# Designing a nanobody against an Alcaligenes sulfurase-domain protein

A tryptophan on a β-strand is the landmark of the surface studied here. The target is a molybdenum cofactor sulfurase middle domain-containing protein from Alcaligenes, possibly just one domain of it. All structures and outcomes are computed, so every statement about binding is a prediction from a modelled interface, not a measurement.

Target sequence: MVQAMSARDVVSLPQETVCLLQGGPALSGSKALACKGRWVLGDDQGQVLAADALPALAGLSVELRFGQLVLRAPGMLRLEIEVDVIEDDPDSFSLWQENGQSVQLVDEGDLPAHWFSRYTGQPLRLLKRLSQTTKPPAL

Starting nanobody (VHH): QLQLVESGGGLVQAGGSMRLSCAASRNFVIKEMGWHRQAPGKQRELVAKIRNGVTNYADSVKGRFTISRDNTKNTVYLQMNSLKVEDTAVYYCAAGTLFREGLYWGQGTQVTVSS

A model of the two together, with the target as the first chain:
């Protein structure tokens, strides 16, 4: 059945929804779309977690407000992460494995790492994908 | 767990050169690697370390030793030139990770410099 949009679709009119954090909840809006797929979690084996690796991530509340990614979950203090950061600190880059390929990612630091590790019950770090204008350090 | 395996030690005459290697069992989550040494009856001391291309050396080896790292092989090297009898020690590879404070250690490799 392929139809033009009908009146019955008005309440459910799709807005583009995307996950900002791989495996997390979807958001809508132009700012969410600009951050599509930007954050991933890495484990203590050096692996980037697949979207379906941790069902607990579905329980997150994720918002974009005032240039920040705002994360909430049951039993957790709010976590806020700056969205538009120029990545020029060499200590923030690290090498990870994703689907059999090495990828260089930005580590968002100890506070997000402790937050996600506490929420999920396993050691994790929050990582950000590089923008095209970021020059990572030489491997 | 992360394992570190050293190689390249042995006997060398004073003034000679030797290269140590250390391979990590995992390619990832290592933020720094380095070398420490322990001579008989002495405390273990830092020799050299490297983190994201930035190196740091003990004063006693500066200018004679060079540390380098191949992140694609997750291997660190210590090129030791102009060796002296006082460089005789067990050399230990060390690595720091993103997930724990402290260092992982190799089993050590003996370096003996004869006069």
């Amino acid at each position: 059945m392929v139809q033009a949009m009908s009146a019955r679709d008005v309440v459910s009119l799709p807005q583009e929804t995307v996950c900002l954090l791989q495996g997390g909840p979807a958001l809508s809006g132009s700012k969410a779309l600009a951050c599509k797929g930007r954050w991933v979690l890495g484990d203590d084996q050096g692996q980037v977690l697949a979207a379906d690796a941790l069902p607990a991530l579905a329980g997150l509340s994720v918002e974009l407000r005032f240039g920040q990614l705002v994360l909430r979950a049951p039993g957790m203090l709010r976590l806020e992460i700056e969205v538009d950061v120029i990545e020029d600190d060499p200590d923030s880059f690290s090498l990870w494995q994703e689907n059999g390929q090495s990828v260089q990612l930005v580590d968002e630091g100890d506070l997000p790492a402790h937050w996600f590790s506490r929420y999920t019950g396993q050691p994790l770090r929050l990582l950000k994908r590089l923008s095209q204008t970021t020059k990572p350090p030489a491997l | 767990q992360l394992q570190l395996v050293e190689s390249g030690g042995g006997l060398v005459q004073a003034g000679g050169s030797m290269r140590l290697s250390c391979a990590a069992s995992r390619n990832f989550v290592i933020k720094e690697m380095g070398w420490h040494r322990q001579a008989p009856g002495k405390q273990r001391e830092l020799v050299a370390k490297i983190r994201n291309g930035v190196t740091n050396y003990a004063d006693s080896v500066k200018g004679r030793f060079t540390i380098s790292r191949d992140n694609t092989k997750n291997t660190v090297y210590l090129q030791m030139n102009s060796l002296k009898v006082e460089d005789t020690a067990v050399y230990y590879c060390a690595a720091g990770t993103l997930f724990r404070e402290g260092l992982y250690w190799g089993q050590g490799t003996q370096v003996t410099v004869s006069s």

Numbering runs sequentially along each chain rather than by an antibody scheme. Each round mutates the working design, the best binder so far.

Round 1. Q: The starting design has no reliable placement on the target, so its contacts are unknown. What do Leu98Gly and Phe99Val in its CDR3 loop do? A: They are predicted to be harmful. The variant cannot be placed reliably either, so no contacts explain the result, and the starting sequence remains the working design.

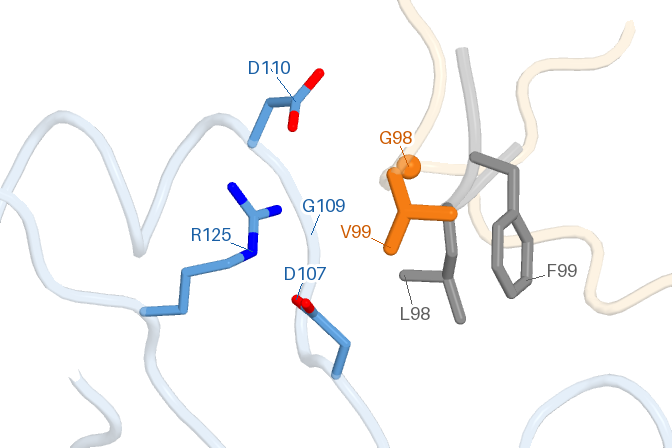
Leu98Gly and Phe99Val, with the old binder laid onto the new pose, old side chains in gray, new in orange, and target Asp107, Gly109, Asp110 and Arg125 in blue. The close-ups each come from a single predicted structure, whose polar contacts are dashed; some don't hold up in repeat predictions, and the text doesn't count them.

Round 2. Q: Phe28Thr and Val29Ala shrink neighboring CDR1 residues whose contacts are likewise unknown. What follows? A: The pair is predicted to stabilize the complex and is carried forward. A defined pose emerges: binder Thr28 rests against target Gly46, Leu95 and Trp96, while Ala29 touches target Trp96 and forms a backbone-to-backbone hydrogen bond with Leu95. Smaller side chains may let the loop approach the strand, though neither mutation is tested alone.

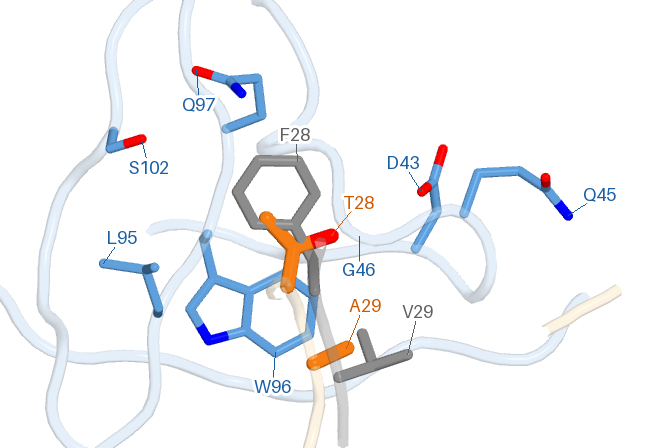
Phe28Thr and Val29Ala beside target Gly46, Leu95, Trp96 and Gln97.

Round 3. Q: Binder Arg26 in CDR1 grazes target Asp44 and Gln45. Asn52 in CDR2 contacts target Pro90, Phe93 and Pro137, hydrogen-bonding to the backbone of the first two. How do Arg26Lys and Asn52Arg fare? A: They are predicted to be very harmful. The binder loses its defined pose, perhaps because a long arginine cannot reproduce asparagine's short-range hydrogen bonds.

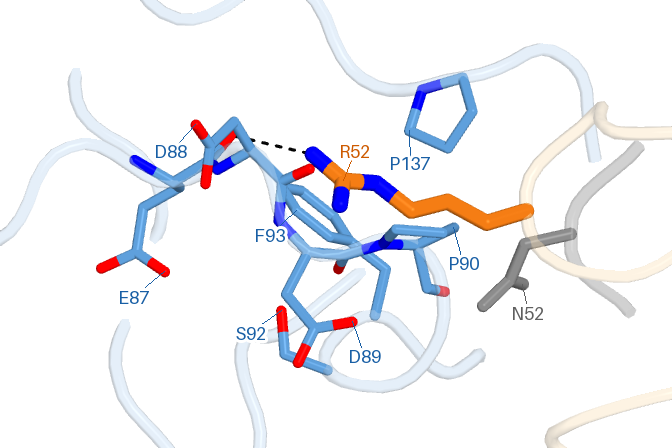
Asn52Arg with target Pro90, Phe93 and Pro137.

Round 4. Q: Arg26Leu removes the binder's positive charge near target Asp44, and Val54Asp changes a CDR2 residue lying against target Pro90. What is the effect? A: Strong destabilization of the complex is predicted. No dependable pose remains. One possibility is that the new aspartate is repelled by nearby target Asp91, though losing the arginine could also matter.

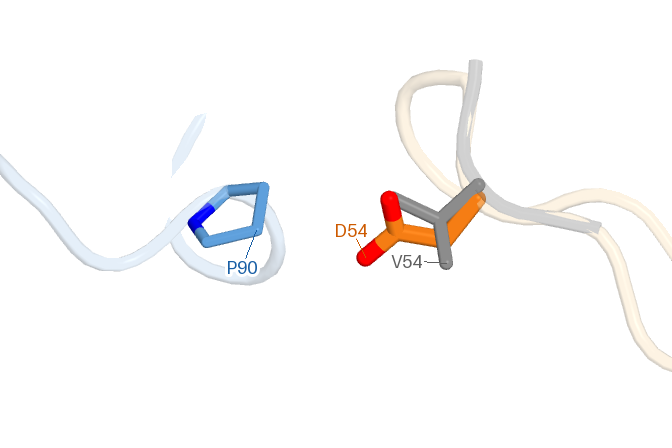
Val54Asp near target Pro90, with the variant laid onto the earlier design's pose.

Round 5. Q: Arg26Lys keeps the binder's charge near target Asp44, and Val54Ile keeps a branched hydrophobic group where valine meets target Pro90. What happens? A: The prediction is that this pair is very harmful. The modelled placement becomes uncertain, and the earlier contacts do not explain so large an effect from such conservative mutations.

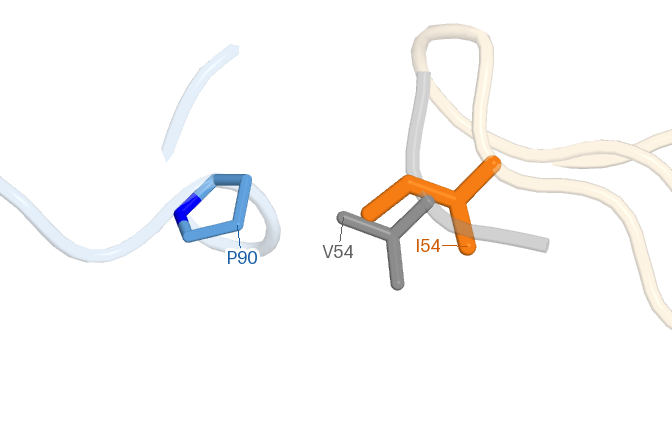
Val54Ile next to target Pro90.

Round 6. Q: Binder Gly53 in CDR2 brushes target Ala138, while Phe99 nestles among target Asp43, Asp44, Trp96, Pro123, Leu124 and Arg125. What comes of Gly53Ser with Phe99His? A: Together they are predicted to destabilize the complex greatly, and no new contacts can be trusted. The smaller, more polar histidine ring may fill this niche poorly, or serine may restrict a turn that needs glycine's flexibility.

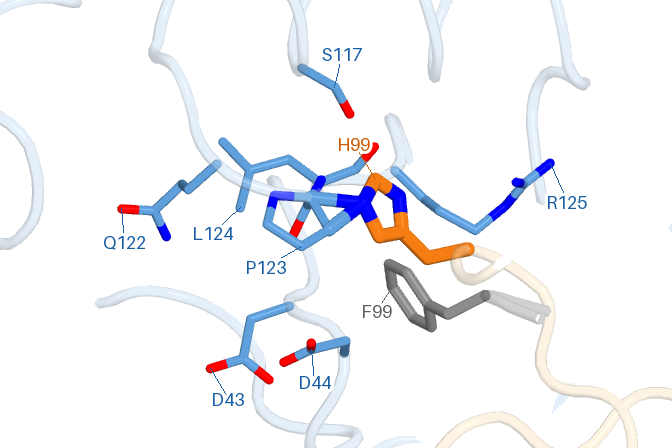
Phe99His among target Asp43, Asp44, Pro123, Leu124 and Arg125.

Round 7. Q: Binder Leu98 leans on target Trp96 and Arg125, and its backbone hydrogen-bonds to that arginine. Neighboring Phe99 touches both, as well as target Asp43 and Asp44. What about Leu98Arg and Phe99Lys? A: A very harmful effect is predicted, with no settled pose. Despite the nearby aspartates, these positive side chains probably sacrifice nonpolar packing and may repel target Arg125.

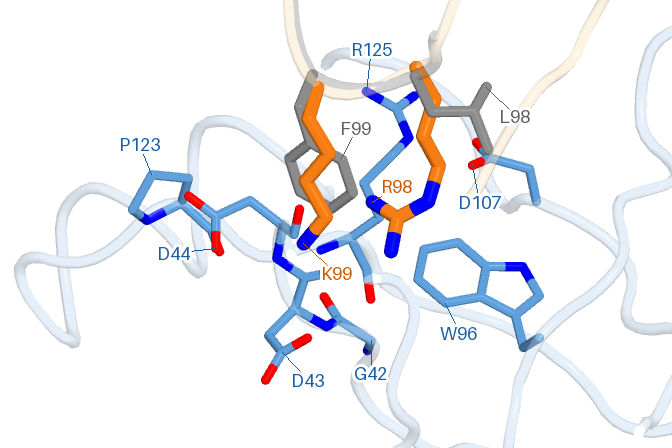
Leu98Arg and Phe99Lys, laid onto the earlier design's pose, with target Asp43, Asp44, Trp96 and Arg125.

Round 8. Q: Binder Arg51 in CDR2 forms a salt bridge with target Asp91 and hydrogen-bonds to its backbone, while Asn52 bonds to the backbone of target Pro90 and Phe93. How do Arg51His and Asn52Ile do? A: They are predicted to destabilize the complex severely, leaving its geometry unclear. Histidine is short and mostly uncharged at neutral pH, so a lost salt bridge is a plausible cause.

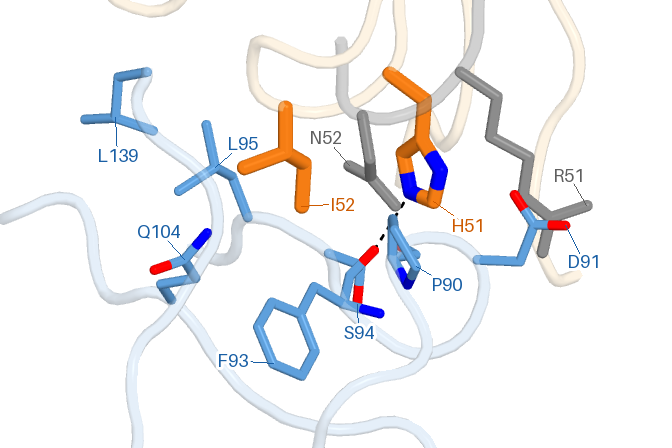
Arg51His and Asn52Ile with target Pro90, Asp91, Phe93 and Ser94.

Round 9. Q: Thr28Phe restores the binder's original ring where threonine meets target Gly46, Leu95 and Trp96. Asn56Asp alters a CDR2 residue with no lasting target contact. What results? A: The pair is predicted to be harmful. The pose shifts, and Phe28 only skims target Gln45, Gly46 and Leu95. Binder Asn27 loses its contact with target Leu95, and Arg51 its salt bridge to target Asp91. The ring may be too bulky for a close approach.

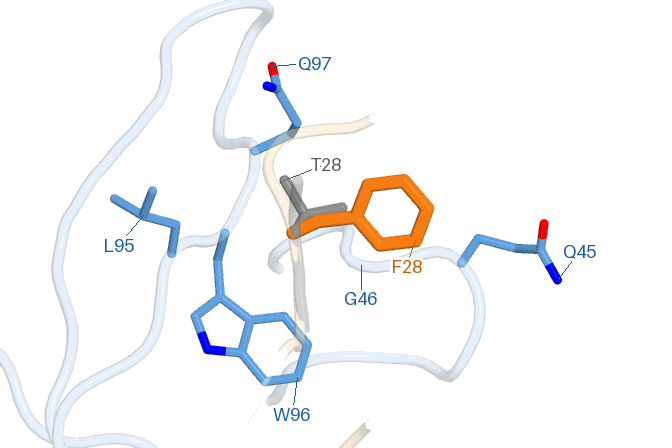
Thr28Phe beside target Gln45, Gly46, Leu95 and Trp96.

Round 10. Q: Arg51Lys changes the binder's salt-bridge partner for target Asp91, and Phe99Asn replaces the ring beside target Trp96 and Pro123 with an amide. How does the design respond? A: The mutations are predicted to be highly harmful. No convincing pose is found. Lysine keeps the charge but lacks arginine's hydrogen-bonding geometry, and asparagine offers little nonpolar surface, so either could be responsible.

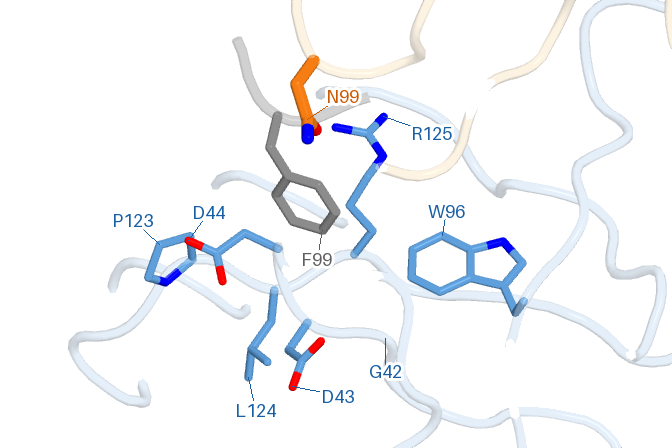
Phe99Asn among target Asp43, Asp44, Trp96, Pro123 and Arg125.

Round 11. Q: Binder Asn27 in CDR1 lies against target Leu95, and Arg51 pairs with target Asp91. What do Asn27Val and Arg51Lys bring? A: They are predicted to destabilize the complex, though less severely than the previous pair. The pose is again unresolved. Lysine may be an imperfect substitute at position 51, but its effect cannot be separated from the valine's.

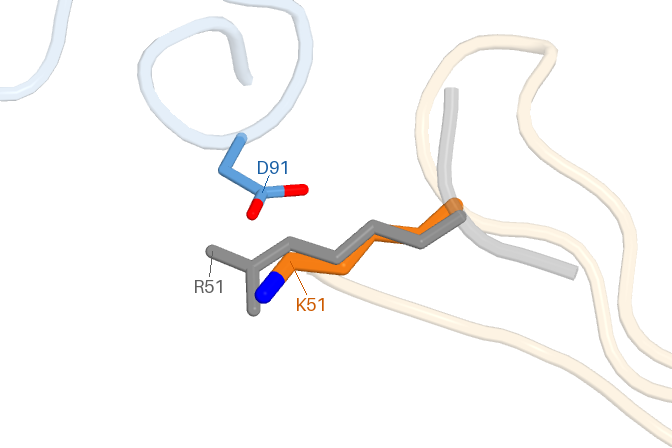
Arg51Lys with target Asp91.

Round 12. Q: Asn52Ile removes the binder amide that bonds to the backbone of target Pro90 and Phe93. Gly96Lys changes a CDR3 residue with no persistent target contact. What is the outcome? A: The pair is predicted to be helpful and joins the working design. Ile52 sits against target Phe93, Ser94, Gln104, Pro137 and Leu139, while binder Lys96 finds no steady partner. Binder Arg26 gains contact with target Gln45, although Asn27 leaves target Leu95 and Arg51 loses its hydrogen bond to the target Asp91 backbone. Nonpolar packing may outweigh the lost bonds. This casts suspicion on Arg51His in round 8, though Lys96 could be helping indirectly here.

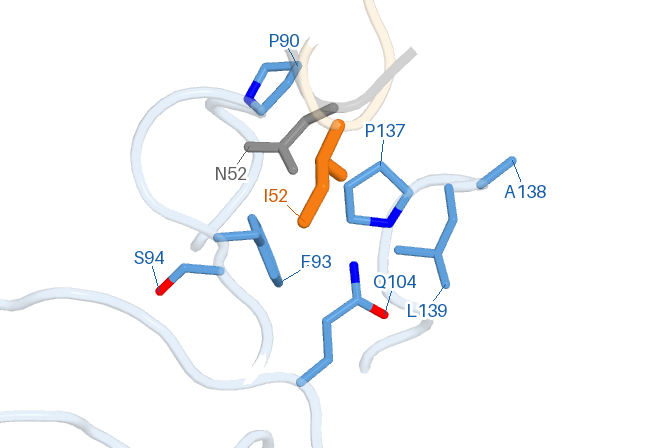
Asn52Ile among target Phe93, Ser94, Gln104, Pro137 and Leu139.

Round 13. Q: Binder Ala29 pairs its backbone with target Leu95 and touches Trp96, while binder Leu98 contacts target Trp96 and Arg125. What do Ala29Met and Leu98Gln do? A: They are predicted to destabilize the complex sharply, and the binder can no longer be placed with confidence. Methionine may crowd the backbone pairing, and glutamine may suit the tryptophan surface less well than leucine.

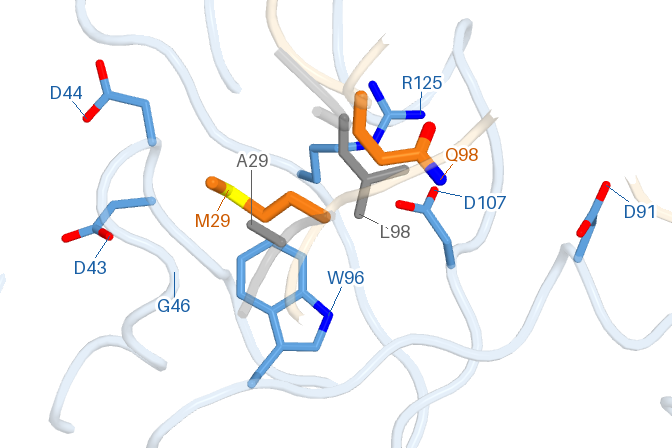
Ala29Met and Leu98Gln with target Asp43, Asp44, Trp96 and Arg125.

Round 14. Q: Binder Thr28 now contacts target Gly46, Leu95, Trp96 and Gln97, and Gly53 shares a backbone hydrogen bond with target Ala138. How do Thr28Phe and Gly53Asp fare? A: This combination is predicted to be very harmful. There is no reliable pose to inspect, but both mutations add bulk where the chains run close together, which suggests crowding.

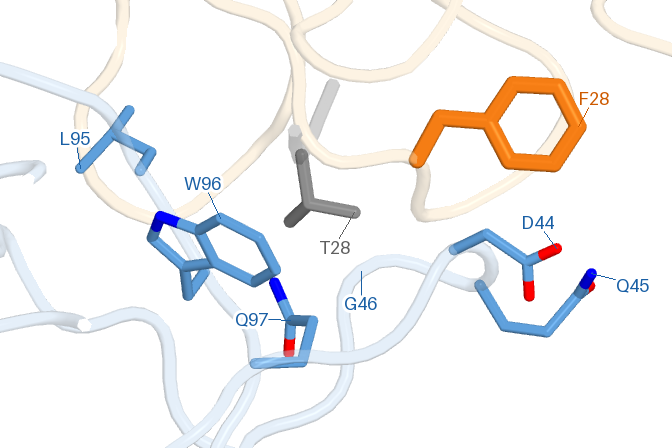
Thr28Phe near target Gly46, Leu95, Trp96 and Gln97.

Round 15. Q: Thr28Ala trims the binder side chain between target Gly46 and Trp96, and Phe99Glu puts an acid where the ring meets target Asp43, Asp44 and Arg125. What follows? A: A large destabilization is predicted, without a clear pose. Glutamate probably loses the ring's packing and is repelled by the aspartates, while alanine may leave a gap.

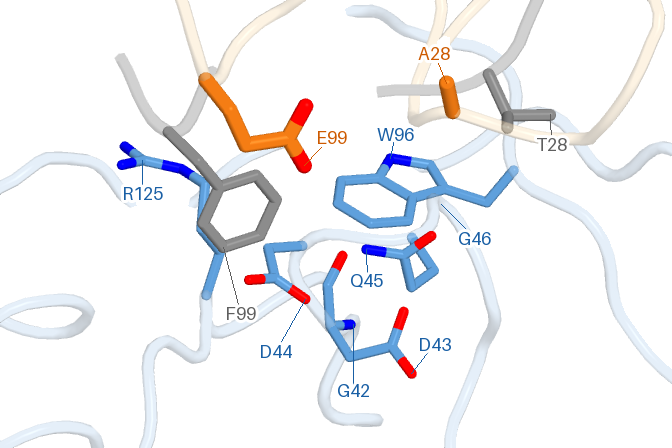
Thr28Ala and Phe99Glu with target Asp43, Asp44, Gly46, Trp96 and Arg125.

Round 16. Q: Binder Thr28 and Phe99 both touch target Trp96. What happens with Thr28Arg and Phe99Val? A: These mutations are predicted to be strongly harmful, and the placement is uncertain. Valine is hydrophobic but may be too small to stand in for the ring, and arginine may be too large for position 28.

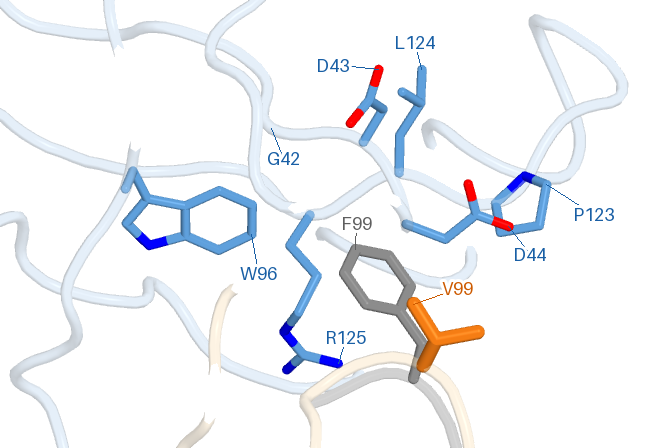
Phe99Val, laid onto the earlier design's pose, among target Asp43, Trp96, Pro123 and Arg125.

Round 17. Q: Binder Ala29 adjoins target Leu95 and Trp96, and Ile52 covers the patch around target Phe93, Pro137 and Leu139. What is the effect of Ala29Lys with Ile52Met? A: The complex is predicted to be greatly destabilized. No trustworthy contacts remain. Lysine may obstruct the close approach to the strand, and flexible methionine may fit less snugly than branched isoleucine.

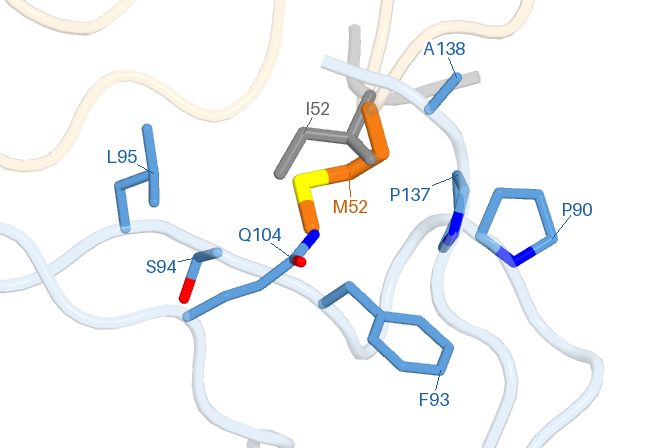
Ile52Met beside target Phe93, Ser94, Gln104 and Pro137.

Round 18. Q: Binder Val54 rests on target Pro90, whereas Gly102 in CDR3 has no regular target contact. What do Val54Arg and Gly102Glu do? A: They are predicted to stabilize the complex, and both are kept. Arg54 forms a salt bridge with target Asp91, alongside binder Arg51, while Glu102 makes no steady contact. The added charge pairing is the likelier explanation and fits the result with aspartate in round 4, though no variant isolates it.

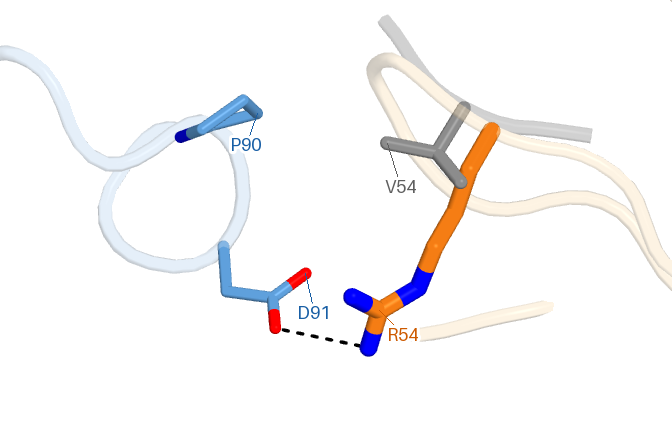
Val54Arg with target Pro90 and Asp91.

The best design overall comes from round 18 and carries Phe28Thr, Val29Ala, Asn52Ile, Val54Arg, Gly96Lys and Gly102Glu. Its interface is modelled with confidence, and its complex is predicted to be far more stable than that of the starting nanobody.

Final sequence: QLQLVESGGGLVQAGGSMRLSCAASRNTAIKEMGWHRQAPGKQRELVAKIRIGRTNYADSVKGRFTISRDNTKNTVYLQMNSLKVEDTAVYYCAAKTLFREELYWGQGTQVTVSS

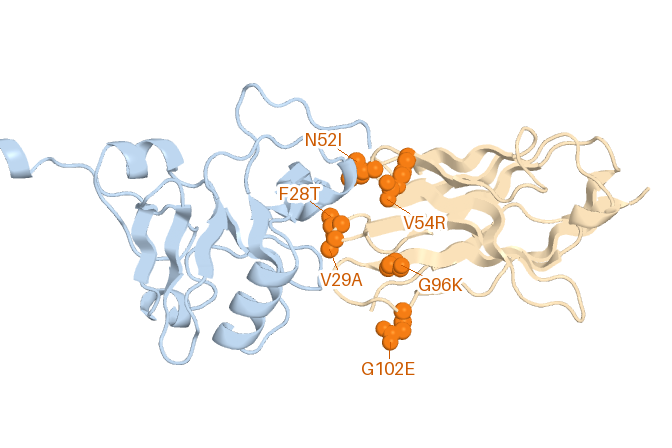
The whole final complex, with the target in pale blue, the binder in pale orange and side chains that differ from the start as orange spheres.

The predictions favor a binder that approaches target Trp96 with both CDR1 and CDR3. In CDR1, that means small side chains: threonine at 28, which in the final model hydrogen-bonds to the backbone of target Gly46, and alanine at 29, whose backbone pairs with target Leu95. Beside them, binder Arg26 bonds to the backbone of target Asp44, and Asn27 again touches target Leu95. In CDR3, the preference is for leucine at 98 and phenylalanine at 99, which lay nonpolar surface against target Trp96 and Arg125.

In CDR2, the predictions favor a branched hydrophobic residue at 52 for the patch around target Phe93, Pro137 and Leu139, glycine at 53, and arginines at 51 and 54 to pair with target Asp91.

Because the mutations come in pairs, each single-position preference is an inference. With that caution, the predictions argue against bulk at binder positions 28 and 29, smaller or more polar residues at 98 and 99, acids at 53 and 54, and replacing the arginines at 26 and 51.